Sequence variants of an antibody Fv against alanine aminotransferase

The target is alanine aminotransferase: MREESYELYKQERLTVVNRLKEKADLVSRLFNSVEGVQCNAVMGAMYAFPRIEIPKKAIEHAKSKNMAPDAFYCFQLLEKTGICVVPGSGFKQRPGTHHLRTTILPPVDQMKDMVEKFRTFHMSFLREWK

The starting Fv, numbered sequentially along each chain: VH: EVQLVQSGAEVKKPGESLKISCKGSGYTFGSYRTAWVRQMPGKGLEWMGMIAPGYDTERYSPSFQGQVTISADKSITTAYLQWSSLKASDTAMYYCARSNPNEGYALDYWGQGTLVTVSS VL: DIVMTQTPLSSPVTLGQPASISCRSSQSLEDLNGVSFLSWLQQRPGQPPRLLIYKVSNRVSGVPDRFSGSGAGTDFTLKISRVEAEDVGVYYCMQTVDDPGTFGGGTKVEIK

Folding the sequences together gives this model.
Amino acid sequence: MREESYELYKQERLTVVNRLKEKADLVSRLFNSVEGVQCNAVMGAMYAFPRIEIPKKAIEHAKSKNMAPDAFYCFQLLEKTGICVVPGSGFKQRPGTHHLRTTILPPVDQMKDMVEKFRTFHMSFLREWK
Amino acid sequence: EVQLVQSGAEVKKPGESLKISCKGSGYTFGSYRTAWVRQMPGKGLEWMGMIAPGYDTERYSPSFQGQVTISADKSITTAYLQWSSLKASDTAMYYCARSNPNEGYALDYWGQGTLVTVSS
Amino acid sequence: DIVMTQTPLSSPVTLGQPASISCRSSQSLEDLNGVSFLSWLQQRPGQPPRLLIYKVSNRVSGVPDRFSGSGAGTDFTLKISRVEAEDVGVYYCMQTVDDPGTFGGGTKVEIK
């Protein structure tokens, strides 16, 4: 009984991990469909780290305000869409690159909706700051 | 089909200026970066820099910073590599290549090359 | 700059035999997602380079399956399982985790 319960518990945890991997793959594909965005799935992670292109004028504006460019981008994203993400400048990203961190825990339909709102914002941001 | 077509070979004297071109077709030019790569005679590949025309950003490798200018004209889907004053050591083959952000910025399509010869 | 070191410098190979090319980087090529931005290029004599493999192991469409890539972090390998006459040329590894990237010094594959 206890040994059988332990094995069921282990299988349930493996199932959860596999579902996270499948969702990470889907989310990375969704982000990769956005122009100027590159995102790879990371096995076992509960986050995605899309890499984004940021226009020169937005980079210069952010620096004039003593903000990292991806922090400025994230603030604009939050203000205009309500999407809350963590800027990559809070992590050890390589100089000259910009990333966001977003959770993949929400249901698939919510992730799809979020990425579509993100796509619309990203294209509007490019137009504004080009 | 994706193509990058470069301007023709150039024979120049030291001190002259030069601007060579790379016209991309078969893709949305502003969605990709364009890289410039030098290959001196009998030598390997050197990444000179790149431009992201949809973002108005350009980056140079340190040894090429201040030595060349990379620019683009989105309206004719063309990237440029430019010297204000050529040196004999600039004699090389110059390639442009498309950098695909969705493939980790790999250089997936290449131009045919532009041979630049700088001699007295 | 990330330094990319290729070995060997020259790889003379008998037709139909395997070839193996090593590429080592001075820093990890992994991004925040843990995926290495390592590519392999082929340059046949008198031709521009062409992309064979991106992100370590992803073969470009039209590249024969005798070409394979492997590795992680700082250590990468390109293998040609059975070298054919058309495989003669110089092979380069390339990192694109930085802006701009860098190339390895090249490995010449030739038929002996």
């Amino acid at each position: 009984m206890r040994e059988e319960s332990y094995e069921l518990y282990k299988q349930e945890r493996l199932t959860v991990v596999n579902r996270l991997k499948e969702k990470a793959d889907l989310v990375s594909r969704l982000f990769n469909s956005v122009e100027g965005v590159q995102c790879n799935a990371v096995m076992g992670a509960m986050y995605a780290f899309p890499r984004i292109e940021i226009p020169k004028k937005a980079i210069e504006h952010a620096k004039s305000k003593n903000m990292a460019p991806d922090a400025f981008y994230c603030f604009q994203l939050l203000e205009k869409t309500g999407i809350c993400v963590v800027p990559g400048s809070g992590f050890k990203q390589r100089p000259g690159t910009h990333h966001l961190r977003t959770t993949i825990l929400p249901p698939v339909d919510q992730m799809k909706d979020m990425v579509e709102k993100f796509r619309t914002f990203h294209m509007s941001f490019l137009r504004e700051w080009k | 089909e994706v193509q990058l077509v470069q301007s023709g070979a150039e024979v120049k004297k030291p001190g002259e200026s030069l601007k060579i071109s790379c016209k991309g077709s078969g893709y949305t030019f502003g969605s990709y970066r364009t890289a410039w790569v030098r290959q001196m005679p009998g030598k390997g590949l050197e990444w000179m820099g790149m431009i992201a025309p949809g973002y108005d950003t350009e980056r140079y490798s340190p040894s090429f910073q201040g030595q060349v200018t990379i620019s683009a004209d989105k309206s004719i889907t063309t990237a440029y590599l430019q010297w204000s004053s050529l040196k004999a050591s600039d004699t090389a083959m110059y390639y442009c290549a498309r950098s695909n952000p969705n493939e980790g910025y790999a250089l997936d399509y290449w131009g045919q090359g532009t041979l630049v010869t700088v001699s007295s | 700059d990330i330094v990319m070191t290729q070995t060997p410098l020259s790889s003379p190979v008998t037709l139909g035999q395997p070839a193996s090319i090593s590429c080592r980087s001075s820093q990890s090529l992994e991004d925040l997602n843990g995926v290495s931005f390592l590519s392999w290029l082929q340059q046949r004599p008198g031709q521009p380079p062409r992309l064979l493999i991106y992100k370590v192991s992803n073969r470009v469409s039209g590249v024969p399956d005798r070409f394979s890539g492997s590795g992680a972090g700082t250590d990468f390998t390109l293998k040609i399982s059975r070298v054919e006459a058309e495989d003669v040329g110089v092979y380069y590894c390339m990192q694109t985790v930085d802006d701009p990237g860098t190339f390895g010094g090249g490995t010449k594959v030739e038929i002996k």

Every structure and outcome here is a computed prediction, with no binding measurement behind it.

1. The first mutant makes three light-chain swaps: S to L at position L:28, D to S at L:31 and G to D at L:34 (H: and L: mark the binder's heavy and light chains; target residues have no prefix). The L:S28 backbone hydrogen-bonds to R94, L:D31 grazes Q38 and N40, and L:G34 has no consistent partner. The predicted interaction suffers, so the starting design remains the baseline. No reliable bound structure emerges, and the three effects cannot be separated.

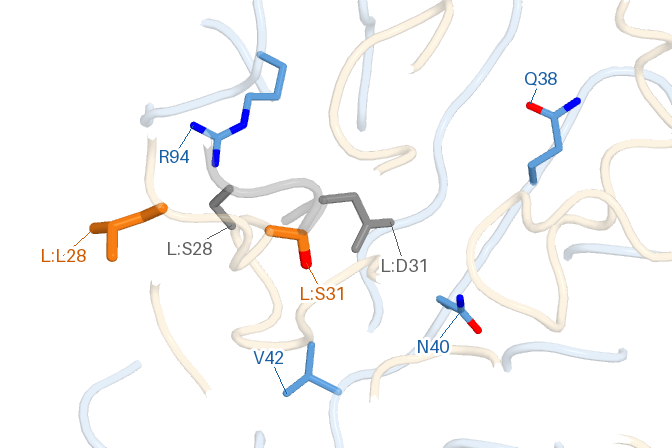
S to L at L:28 and D to S at L:31 near Q38, N40, V42 and R94, with old side chains gray, new ones orange and target residues blue. These views use one predicted model apiece and draw its polar contacts as dashes; a bond that most other predictions lack is treated as absent in the text.

2. Next is L to T at position L:32, where leucine nestles against F49, F91, Q93 and H99. With this swap, the binder is expected to hold the target less strongly. Its placement is uncertain, but threonine is probably too short and polar for this largely aromatic patch.

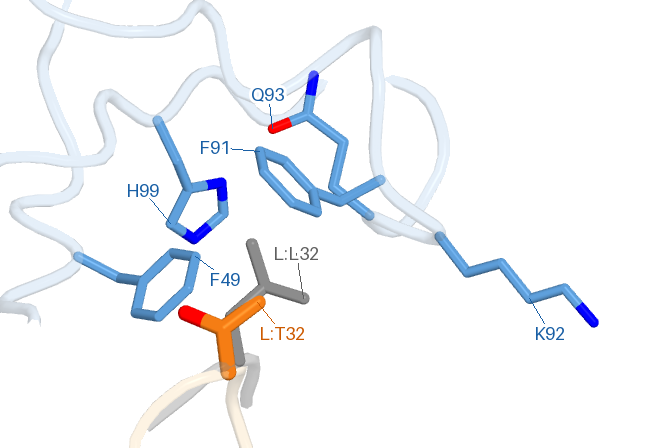
L to T at L:32, overlaid on the baseline pose, with F49, F91, Q93 and H99.

3. P to K at position H:101 replaces a CDR-H3 proline that only brushes Q38. The forecast is better binding, and this mutant becomes the baseline. Lysine hydrogen-bonds to the backbones of N32 and V37 and lies against G36, V37 and Q38. Its long, amine-tipped side chain likely helps by reaching carbonyls to which proline cannot donate a bond.

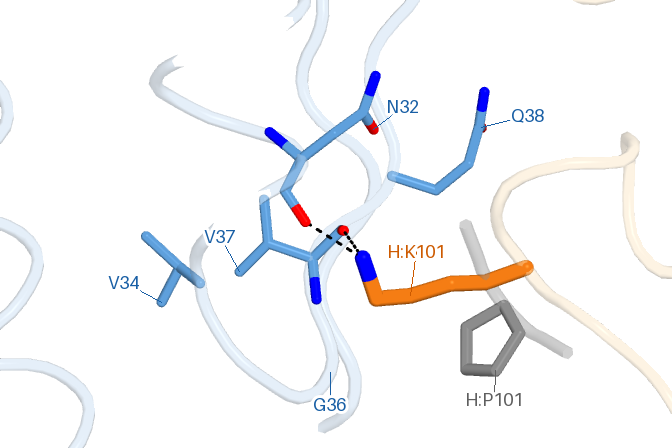
P to K at H:101, with N32, G36, V37 and Q38.

4. D to E at position H:56 lengthens an acidic residue in glancing contact with K56. The modelled interaction keeps roughly the strength of the baseline, and the swap is not adopted. Glutamate merely skims K56 and K130, which may be why the extra length matters little. Elsewhere, H:Y55 gains a hydrogen bond to H122 and L:N33 meets V42, without evident benefit.

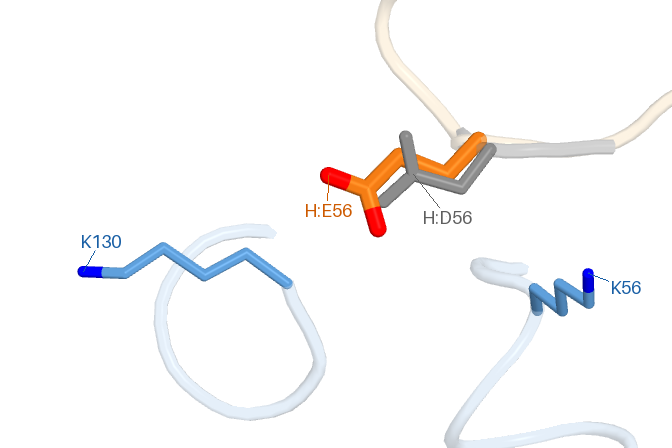
D to E at H:56, with K56 and K130.

5. This mutant combines T to E at position H:57, R to A at H:59 and Y to R at H:105. H:T57 rests against K56, H:R59 against G96, and H:Y105 against Q38 and R51. The predicted interaction suffers badly. There is no dependable pose to inspect. An arginine beside the positive R51 could be repelled, though the other swaps may also contribute.

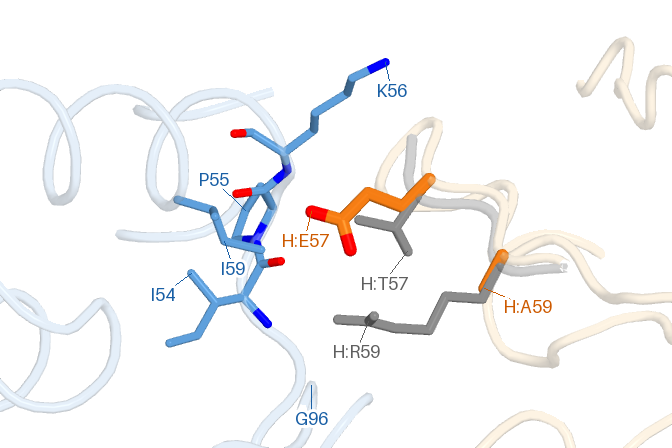
T to E at H:57 and R to A at H:59, overlaid on the baseline pose, with K56 and G96.

6. Here Y to F at positions H:55 and H:105 joins D to S at L:31. H:Y55 hydrogen-bonds to the backbones of E35, G36 and K56 and presses on G36, E53, P55 and L126. H:Y105 contacts Q38 and R51, while L:D31 grazes Q38 and N40. So edited, the binder is expected to bind far less strongly. It cannot be placed with confidence. Phenylalanine keeps the ring but lacks the hydroxyl, so lost hydrogen bonding at H:55 is one possible cause.

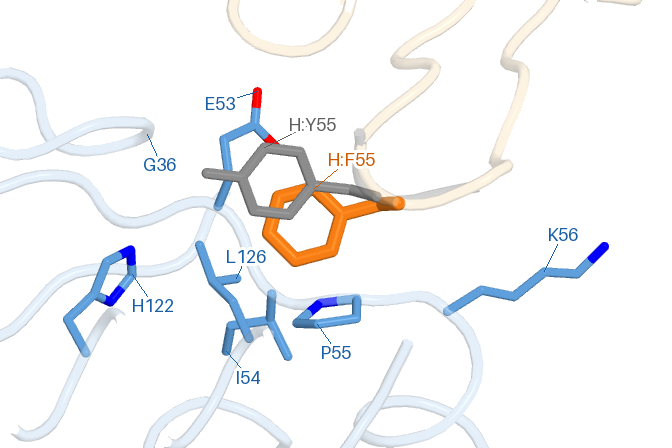
Y to F at H:55, overlaid on the baseline pose, with G36, E53, P55 and L126.

7. R to N at position H:33 comes with Y to L at H:55 and Y to R at H:105. H:R33 forms a salt bridge with E53 while sitting near the like-charged R51, and the tyrosines make the contacts just described. The computed verdict is much worse binding. The bound geometry is unresolved, but giving up a salt bridge and two aromatic rings plausibly removes too much support.

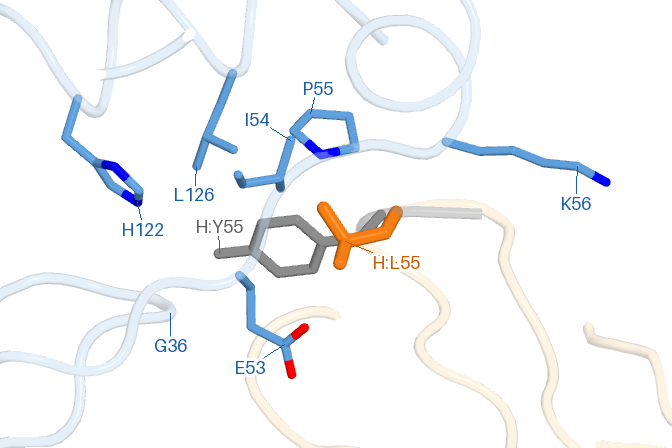
Y to L at H:55, overlaid on the baseline pose, with G36, E53, P55 and L126.

8. G to N at position H:54 adds a side chain where glycine scarcely reaches K130. The predicted interaction gains a great deal of strength, making this the new baseline. Asparagine hydrogen-bonds to E35. H:Y55 also gains a bond to E35, and H:K101 adds contact with E35 and a bond to the V34 backbone, although H:E58 loses its salt bridge with K56. The small amide may help both heavy-chain loops settle around E35.

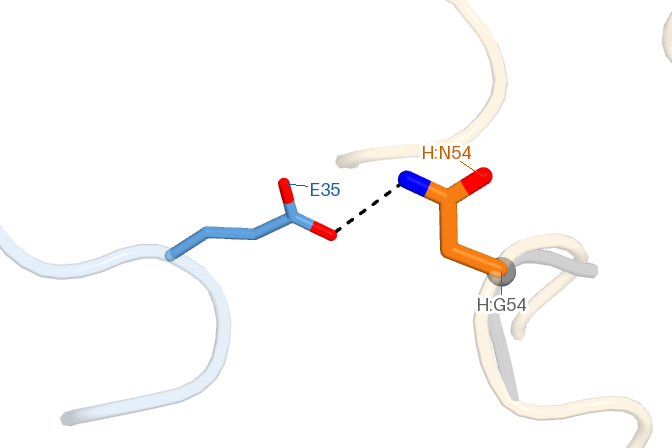
G to N at H:54, with E35.

9. A to I at position H:52 enlarges a residue that lightly touches E53. The modelled interaction suffers. Isoleucine does lean on E53, H:R59 gains a salt bridge there, and H:Y55 bonds to H122. However, H:Y55 loses its bond to E35 and H:T57 leaves K56. The branched bulk may nudge CDR-H2 out of a more favorable fit.

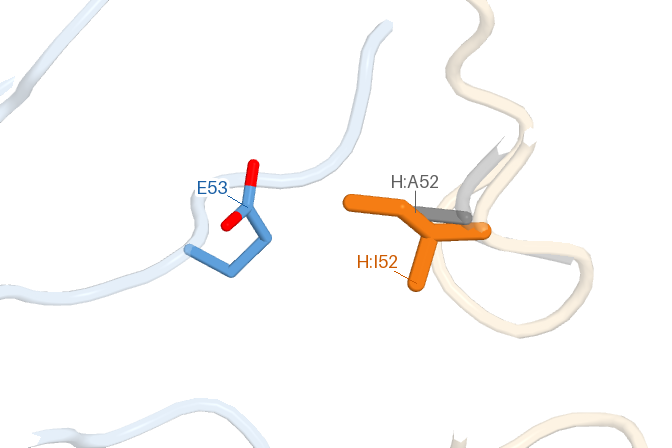
A to I at H:52, with E53.

10. Three swaps land in CDR-L1: Q to R at position L:27, N to F at L:33 and F to Y at L:37. L:Q27 hydrogen-bonds to R94, L:N33 contacts N40 and F49 and bonds to the F49 backbone, and L:F37 rests on Q38. With these swaps, the binder is predicted to bind far less strongly. L:Y37 bonds to Q38 and N40, but L:R27 puts positive charge beside R94, and L:F33 touches F49 without the backbone bond. L:L32 also loses F49 and H99, and L:D99 loses its salt bridge with R51. Repulsion and disturbed packing may both play a part.

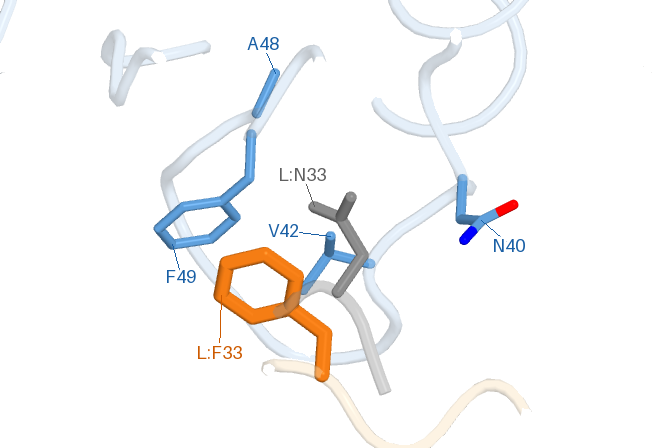
N to F at L:33, with N40, V42, A48 and F49.

11. D to W at position H:56 revisits the aspartate at the edge of K56. This time the forecast is much worse binding. The Fv adopts a different pose, with tryptophan against M67 and F75 and its backbone bonded to the target's H61. Since glutamate is tolerated here, the large, uncharged ring probably fits the original arrangement poorly.

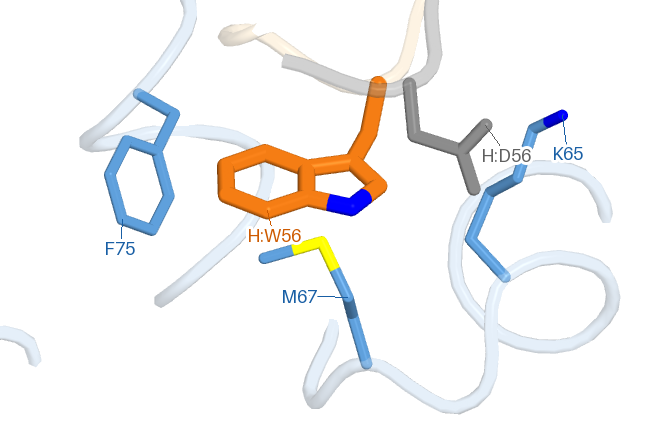
D to W at H:56, with the old binder overlaid on the new pose, near K65, M67 and F75.

12. Y to G at position H:55 removes a side chain lying against E53, P55 and L126, from a residue that bonds to E35 and the backbones of G36 and K56. The predicted interaction suffers severely. No trustworthy pose remains. This single swap shows that the tyrosine matters, likely through both its ring and its hydroxyl, though glycine may also loosen the loop.

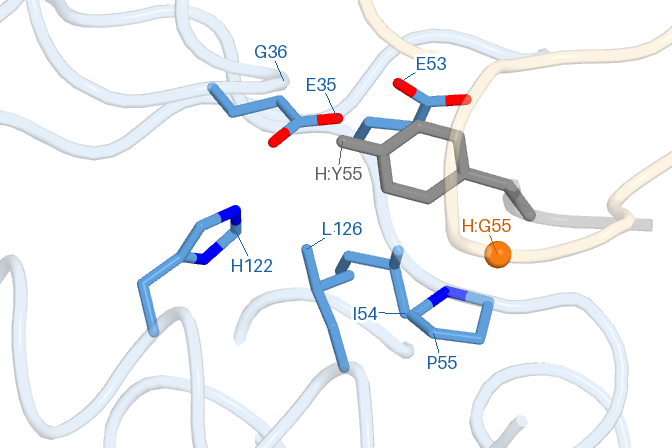
Y to G at H:55, overlaid on the baseline pose, with E35, G36, E53, P55 and L126.

13. This mutant carries R to H at position H:59, N to Y at H:102 and F to E at L:37. H:R59 touches G96 and bonds to its backbone, H:N102 brushes N32 and V37, and L:F37 rests on Q38. The edited binder is expected to bind more strongly, and all three swaps enter the baseline. H:Y102 lies against N32 and bonds to its backbone, while L:E37 bonds to Q38 and N40. L:I2 and L:D31 pick up R94 and N40, respectively. Meanwhile, H:H59 hardly reaches G96, and H:K101 loses packing from E35 to V37. The new polar contacts may outweigh these losses, but no one swap can take the credit.

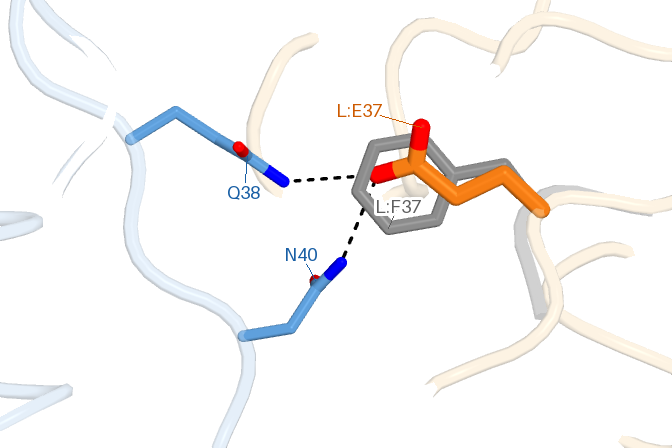
F to E at L:37, with Q38 and N40.

14. Q to F at position L:27 accompanies N to Y at L:33 and T to A at L:96. L:Q27 bonds to R94, L:N33 contacts V42 and F49 and bonds to the F49 backbone, and L:T96 skims R51. The computed result is far worse binding. Yet L:F27 lies on R94, the L:A96 backbone bonds to R51, and L:Y33 keeps the old contacts while adding A45, Y47 and A48. The contacts do not readily explain so large a drop, although L:27 loses its bond to R94, H:Y55 its bond to E35, and L:L32 its contact with Q93.

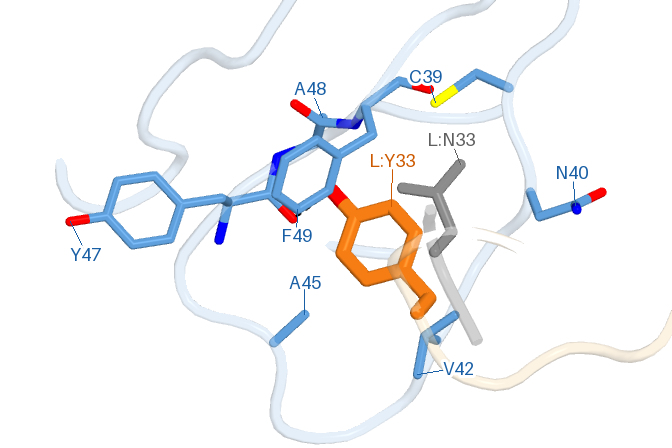
N to Y at L:33, with V42, A45, Y47, A48 and F49.

15. D to E at position L:98 extends an aspartate that forms a salt bridge with R94. The modelled interaction holds about the same strength, and the baseline stays. Glutamate rests against R94 without the bridge, while the backbones of L:S28 and L:E30 gain bonds to that arginine. These may offset the losses, which include the L:I2 contact with R94 and the H:N54 bond to E35.

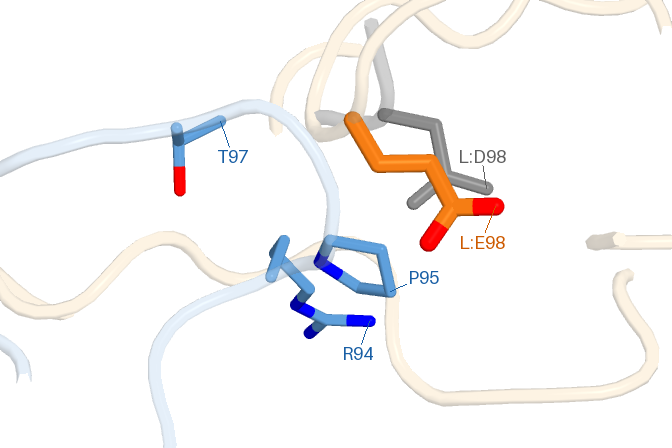
D to E at L:98, with R94, P95 and T97.

16. L to N at position L:32 puts an amide in place of the leucine among F49, F91, Q93 and H99. The predicted interaction suffers heavily. Asparagine still meets F49 and F91 but loses Q93 and H99. Together with the threonine mutant, this suggests that the patch needs a sizeable nonpolar side chain.

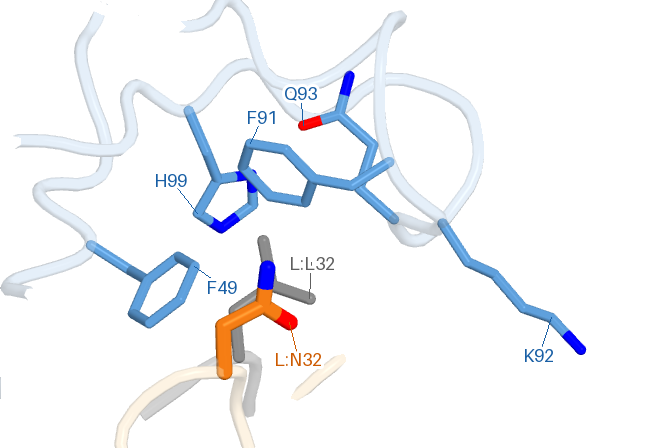
L to N at L:32, with F49, F91, Q93 and H99.

The best design overall is mutant 13, which carries H:N54, H:H59, H:K101, H:Y102 and L:E37. It has a confidently modelled interface and is predicted to bind far better than the start.

Its sequence is: VH: EVQLVQSGAEVKKPGESLKISCKGSGYTFGSYRTAWVRQMPGKGLEWMGMIAPNYDTEHYSPSFQGQVTISADKSITTAYLQWSSLKASDTAMYYCARSNKYEGYALDYWGQGTLVTVSS VL: DIVMTQTPLSSPVTLGQPASISCRSSQSLEDLNGVSELSWLQQRPGQPPRLLIYKVSNRVSGVPDRFSGSGAGTDFTLKISRVEAEDVGVYYCMQTVDDPGTFGGGTKVEIK

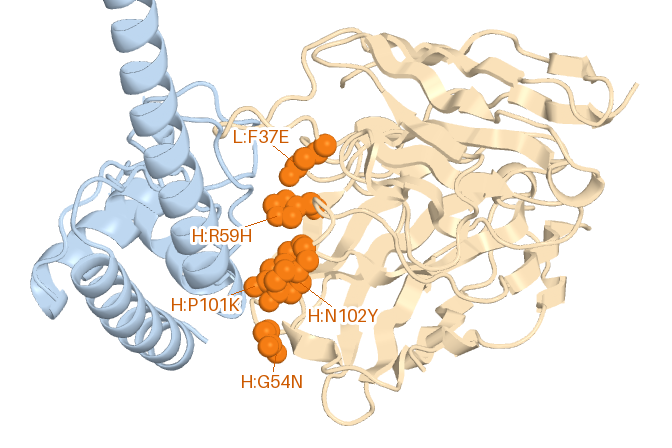
The whole final complex, with the target pale blue, the binder pale orange and side chains that differ from the start as orange spheres.

For this target, the predictions favor two anchors: a tyrosine at H:55, set among E35, G36, E53, P55 and L126, and a leucine at L:32 against F49, F91, Q93 and H99. They also favor hydrogen-bonding partners for the stretch from N32 to N40. Asparagine at H:54 and lysine at H:101 each help as single swaps, whereas H:Y102, L:E37 and H:H59 are supported only as a set.

Around these, the best model pairs H:R33 with E53, L:D99 and H:Y105 with R51, L:Q27 and L:D98 with R94, and L:N33 with the F49 backbone. Either aspartate or glutamate serves at H:56 and L:98.

The predictions argue against stripping the H:55 side chain, placing small polar residues at L:32, or adding hydrophobic bulk at H:52 or H:56. Arginines facing R51 or R94 and aromatic rings at L:33 also look unfavorable, though they appear only alongside other swaps. Extra contacts alone do not ensure better predicted binding, especially when existing ones are lost in exchange.